Q: The target is an NlpC/P60 domain-containing protein from Aneurinibacillus, possibly one domain of it: MKKNFKAVTASLLTAGILLGGMAAPMQAEAADISAKYGSTLNISNESRVIDNIINTGKGLIGKAKYRHAYVPGKYMDCSGFIYYIFKKNGININTLDDDKQVKLGSYVPKNQLKKGDLVFFSTKKNKWDITHVGIYIGSGKILHMANTKYNVTISSLNSSWYKKYYVTARRVVK

The starting design is a 79-residue minibinder: QEEVLSDEEYERRVREALENGDFEALLRTVKKARRDWDASGASELDTSSPEVKRYKRLVGIIAGRSEITEEMRERLYPE

Co-folded model of the target and the binder:
Amino acid sequence: MKKNFKAVTASLLTAGILLGGMAAPMQAEAADISAKYGSTLNISNESRVIDNIINTGKGLIGKAKYRHAYVPGKYMDCSGFIYYIFKKNGININTLDDDKQVKLGSYVPKNQLKKGDLVFFSTKKNKWDITHVGIYIGSGKILHMANTKYNVTISSLNSSWYKKYYVTARRVVK
Amino acid sequence: QEEVLSDEEYERRVREALENGDFEALLRTVKKARRDWDASGASELDTSSPEVKRYKRLVGIIAGRSEITEEMRERLYPE
Repeated sequence: MKKNFKAVTASLLTAGILLGGMAAPMQAEAADISAKYGSTLNISNESRVIDNIINTGKGLIGKAKYRHAYVPGKYMDCSGFIYYIFKKNGININTLDDDKQVKLGSYVPKNQLKKGDLVFFSTKKNKWDITHVGIYIGSGKILHMANTKYNVTISSLNSSWYKKYYVTARRVVK
Repeated sequence: QEEVLSDEEYERRVREALENGDFEALLRTVKKARRDWDASGASELDTSSPEVKRYKRLVGIIAGRSEITEEMRERLYPE
């Protein structure tokens, strides 16, 4: 029998049963709303939710570090950061794989970018082999987990690298 | 010498460890994938490296698992 997860899980379930009757409405948490492939989620208070997602990400400037890892809020790569800031605000991106994130939501032309849109980049010959992702925050800027040098930062889409390697954008919620 | 595993075998071992609640097996598999990456010489930024891509896939499989605590994640991904 595997000991580590299941023994802990069994203990937590037992404790949860004992406490659940006292705080039944606190059931762990409401299930997150899952992002869709090929279509945009309609959500209540979209503007406020998007602002909260962006503020969650800005709160990690100077705190989270770029790594190919997932320790929420502490060590993440570019797509893990996107997963985290949405998940923290009740939206499940469903994947940390940027090659799958690029298929989420609906296509957005570059001249129709709005806050909350995901923006994708590639340095590969096959541009659809995605290598980077950020969230558009308006005024031609993205918030992203950039690399090991800058970590979480804000960058301009008009700078040479981001213009050169821009691929597409996706709107996950509206 | 380190055993050579396919991407599919790495993913299978991770999924099996998660299914069985076997954190020690999970930790061994992730650490082996990291050692393979280190041995390859690829940098963190080498997104075309098979070893880096494989490691990222394993991280992604583990990421959404609520049974994996923050303490466990710090052991999986030490500084």

How does it sit?

A: Every structure and binding outcome here is computed, not measured. The binder lies mainly against a target loop running from Tyr66 to Tyr75. Its own loop residue Glu44 hydrogen-bonds with target His68, which binder Trp37 and Lys56 also touch. Val59 and Ala63, in the binder's third helix, rest against target Tyr70, as does Tyr77 in its fourth.

Q: What happens with F23W and K56Q together?

A: This design is a far poorer predicted binder, so the start remains the current lead. Phe23, in the binder's second helix, meets target Asn4 and Phe5, while Lys56 lies against target His68. With a larger ring at one site and no charge at the other, the binder has no reliable placement. Either change could be responsible.

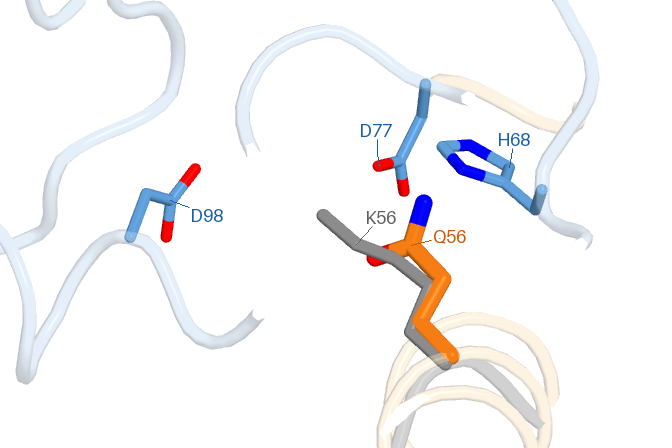
K56Q laid onto the earlier pose near target His68, Asp77 and Asp98, with the old side chain gray, the new one orange and target residues blue. The close-ups each come from a single predicted structure, whose polar contacts are dashed; some don't hold up in repeat predictions, and the text doesn't count them.

Q: And F23L with V59L?

A: The pair comes out behind in the prediction and is dropped. Leu23 keeps target Phe5 but loses Asn4, and Leu59 keeps target Ala69 but loses Tyr70. Binder Glu44 also gives up part of its hold on the target loop. New salt bridges form elsewhere, apparently without making up for the lost packing.

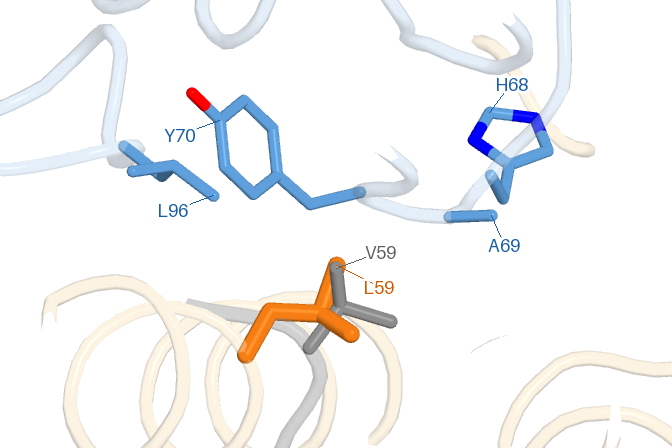
V59L beside target His68, Ala69, Tyr70 and Leu96.

Q: What does D36E do?

A: It is computed to be unfavorable, and Asp36 stays. The change lengthens an acidic side chain in the second helix, but neither version holds a steady contact with the target. Binder Lys56 gains a salt bridge to target Asp98, so the contacts do not explain the result.

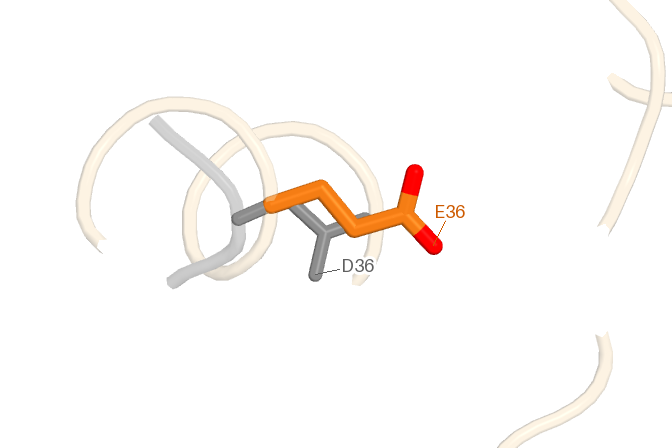
D36E, with no target residue near enough to draw.

Q: How about E19R and L26R?

A: The modelled interaction gets much weaker, and neither is kept. These positions, in the first and second helices, have no steady target contact in the current lead, yet the new design cannot be placed with confidence. Reversing one charge and putting another where a leucine sits may disturb the binder's own fold.

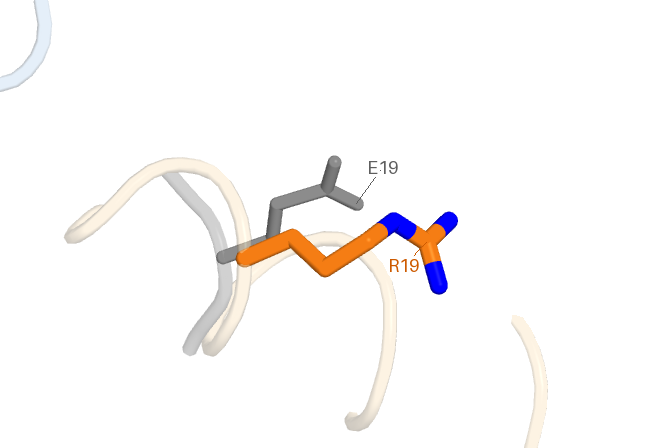
E19R laid onto the earlier pose, with no target residue close enough to show.

Q: What about L45N with E74I?

A: The modelled interface improves, making this the current lead. In the binder loop, Leu45 only grazes target Tyr66 and Asn147, and Asn45 also brushes Thr148. A polar amide may suit those neighbors better. In the fourth helix, Ile74 gives up the salt bridge to target Lys74, but binder Glu70 takes it over, and binder Lys53 pairs with target Asp129. Neither change can be credited alone.

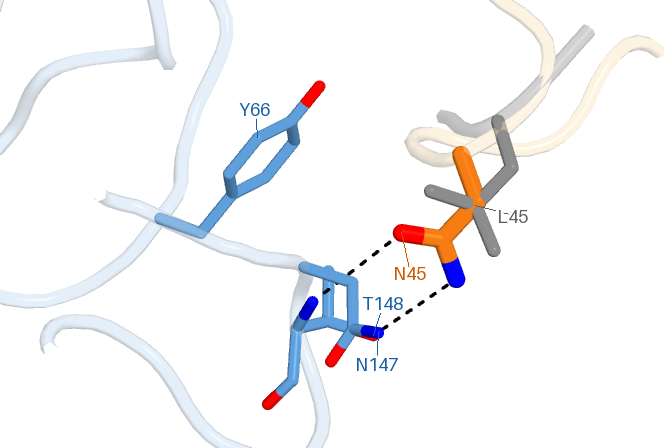
L45N beside target Tyr66, Asn147 and Thr148.

Q: How does E79D fare on that background?

A: It comes out ahead in the prediction and is carried forward. The binder's terminal Glu79 hydrogen-bonds to target Tyr75, whereas the shorter Asp79 just skims target Arg67. Elsewhere, binder Asp46 gains a backbone hydrogen bond to target His68, while Glu44 loses its packing there. Any benefit may therefore be indirect.

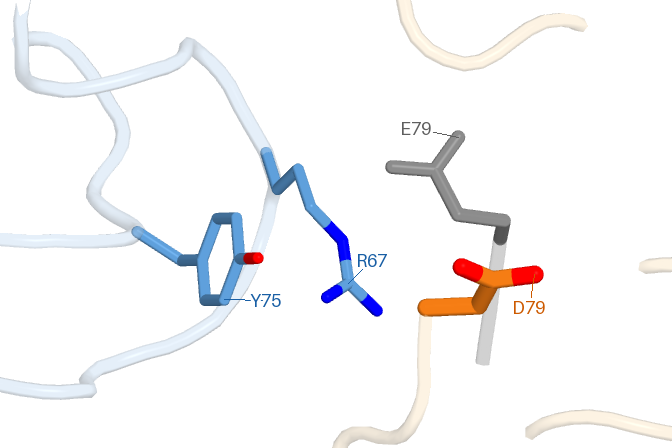
E79D with target Arg67 and Tyr75.

Q: What follows from E44R?

A: The modelled interface deteriorates sharply, so Glu44 stays. The glutamate fits against target Tyr66, Arg67 and Thr148 and hydrogen-bonds with His68. With arginine, no dependable pose emerges. A longer, positive side chain plausibly fits badly beside the target's own arginine.

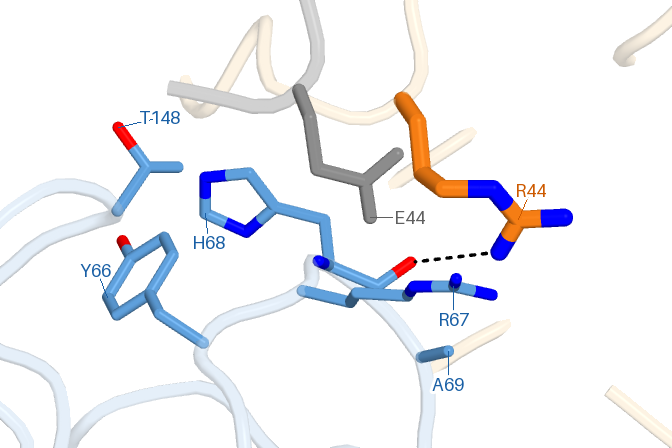
E44R among target Tyr66, Arg67, His68, Ala69 and Thr148.

Q: And E44Q?

A: The prediction comes out about level, and the current lead stands. Gln44 keeps the backbone hydrogen bond to target His68 and rests against that residue, although binder Asn45 and Asp46 lose hydrogen bonds to target Thr148 and His68, respectively. Glutamine is nearly glutamate's shape, which suggests the negative charge is dispensable in this design.

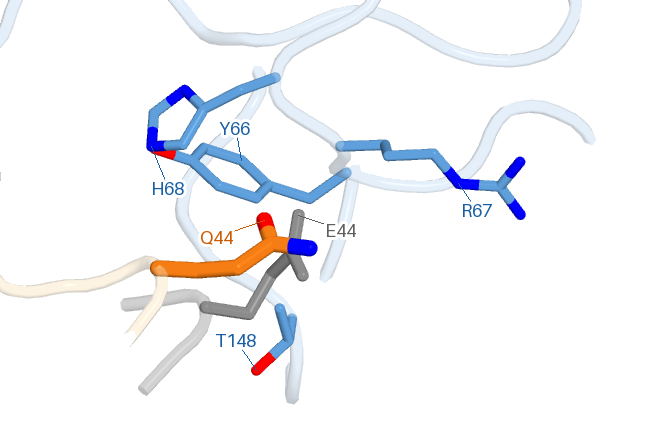
E44Q among target Tyr66, Arg67, His68 and Thr148.

Q: What do D22I and K56L give?

A: They give a much poorer predicted binder and are discarded. In the current lead, loop residue Asp22 lightly touches target Phe5, and Lys56 lies against target His68. The new design's placement is uncertain. Both designs that replace Lys56 fare badly, hinting that its charge matters near target Asp77 and Asp98, but each carries a second change.

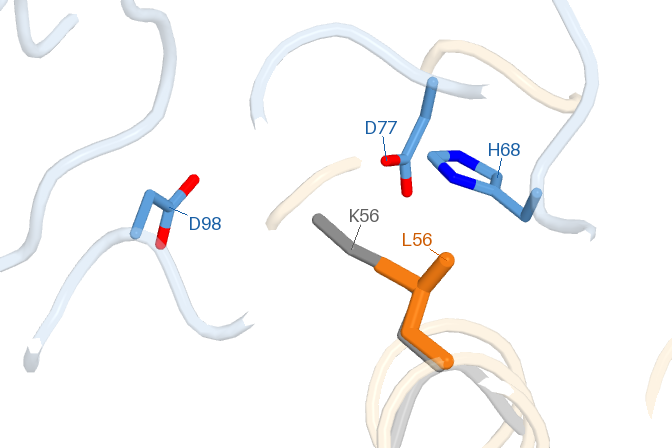
K56L laid onto the earlier pose near target His68, Asp77 and Asp98.

Q: What is the effect of P78L?

A: The modelled interaction gets much stronger, and this becomes the current lead. Pro78, in the fourth helix, makes a backbone hydrogen bond to target Arg67, whereas Leu78 settles against target Tyr75. Binder Glu44 loses contact with target Tyr66 but forms a salt bridge with Arg67, and binder Glu70 reaches target Val71. Leucine probably offers the aromatic ring a better nonpolar surface, and may suit the helix better too.

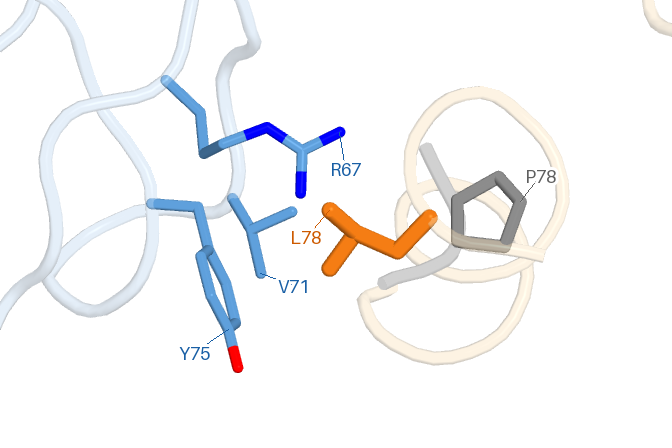
P78L with target Arg67, Val71 and Tyr75.

Q: How does E70F compare?

A: It falls far behind in the prediction, so Glu70 is retained. Phe70 still touches target Val71 and Lys74 but cannot form the salt bridge with that lysine. The bridge between binder Glu44 and target Arg67 also disappears. Packing alone seems unable to replace the charge pairing.

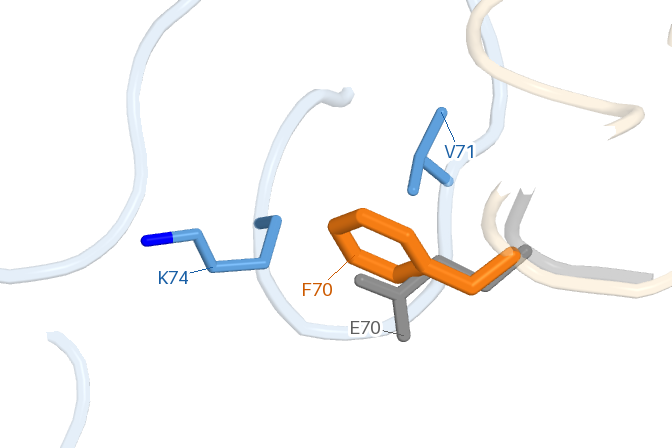
E70F beside target Val71 and Lys74.

Q: What about V52T together with G64W?

A: The combination is computed to be strongly unfavorable and is set aside. Val52, in the third helix, leans on target His68, and the more polar Thr52 loses that contact. In the following loop, Trp64 only brushes target Tyr83, as glycine does, and Asn92. The binder shifts, and its Glu44 parts from target Arg67. Lost packing, added bulk or reduced loop flexibility could each contribute.

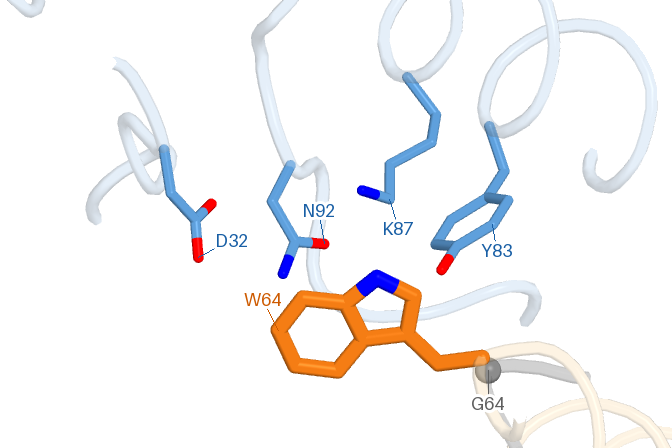
G64W near target Asp32, Tyr83, Lys87 and Asn92.

Q: And S48D with L78W?

A: The modelled interaction weakens greatly, leaving the current lead in place. Loop residue Ser48 touches target Lys124, and Leu78 meets target Tyr75, but their replacements yield no trustworthy pose. Tryptophan may be too large for the leucine's spot, though the added loop charge could also be the cause.

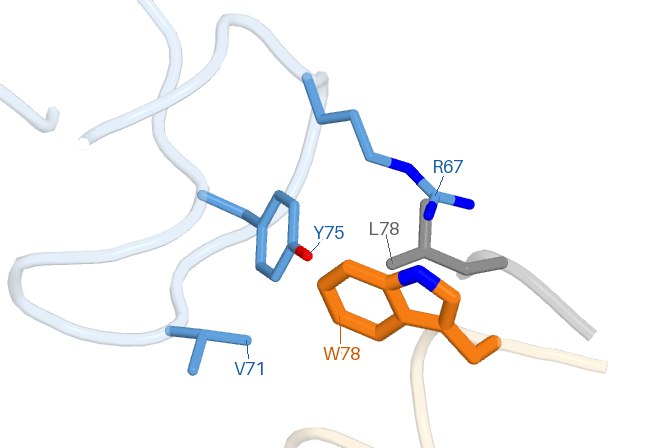
L78W with target Arg67, Val71 and Tyr75.

Q: What happens with E44D and N45V?

A: The modelled interface deteriorates, and both are dropped. Asp44 keeps only the backbone hydrogen bond to target His68, losing the salt bridge to Arg67, perhaps for lack of reach. Val45 has no amide and loses the hydrogen bonds that Asn45 makes with target Thr148. The pose also moves, and the two effects cannot be separated.

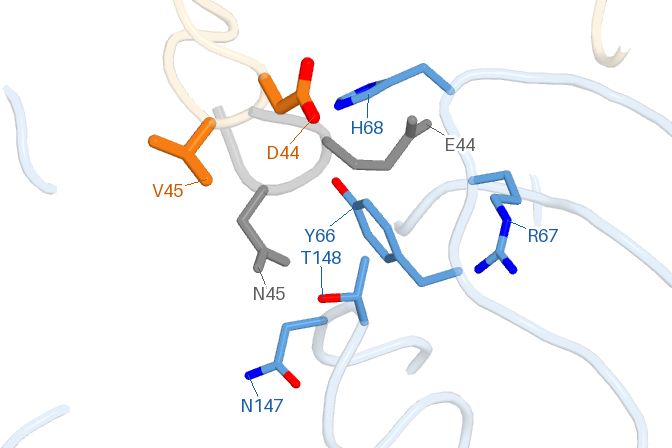
E44D and N45V among target Tyr66, Arg67, His68, Asn147 and Thr148.

Q: What does D46N do?

A: It makes a poorer predicted binder, so Asp46 stays. The backbone hydrogen bond to target His68 disappears, and Asn46 merely grazes target Lys124. The binder shifts, breaking the bridge from its Glu44 to target Arg67. Since asparagine has the same backbone, the charge may help position this loop.

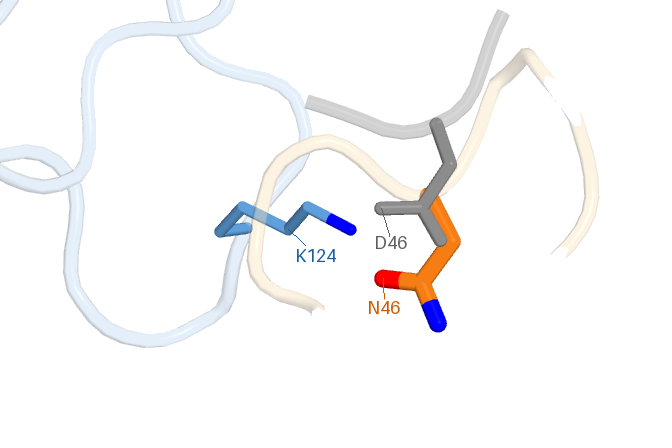
D46N near target Lys124, with the old binder laid onto the new pose.

Q: Which design is best overall?

A: The one carrying L45N, E74I, P78L and E79D is a far better predicted binder than the start, with a confidently modelled interface. Its sequence is: QEEVLSDEEYERRVREALENGDFEALLRTVKKARRDWDASGASENDTSSPEVKRYKRLVGIIAGRSEITEEMRIRLYLD

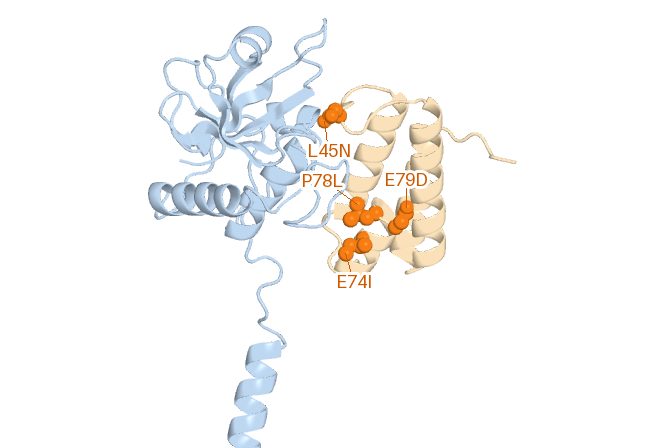
The whole final complex, with the target pale blue, the binder pale orange and side chains that differ from the start as orange spheres.

Q: What does this target want from a binder?

A: The predictions favor surrounding target His68 with binder Trp37, Val52, Tyr55 and Lys56, and covering target Tyr70 with nonpolar surface from Val59, Ala63 and Tyr77. In the binder loop, they favor a glutamate-length side chain at 44 beside target Arg67, a hydrogen-bonding asparagine at 45 for target Thr148, and aspartate at 46. In the fourth helix, they favor an acid at 70 for target Lys74 and leucine at 78 for target Tyr75.

They argue against arginine at binder position 44, phenylalanine at 70, asparagine at 46 and glutamate at 36. More tentatively, because those changes come in pairs, they discourage replacing Lys56, putting tryptophan at 64 or 78, and introducing arginines at 19 and 26, away from the interface.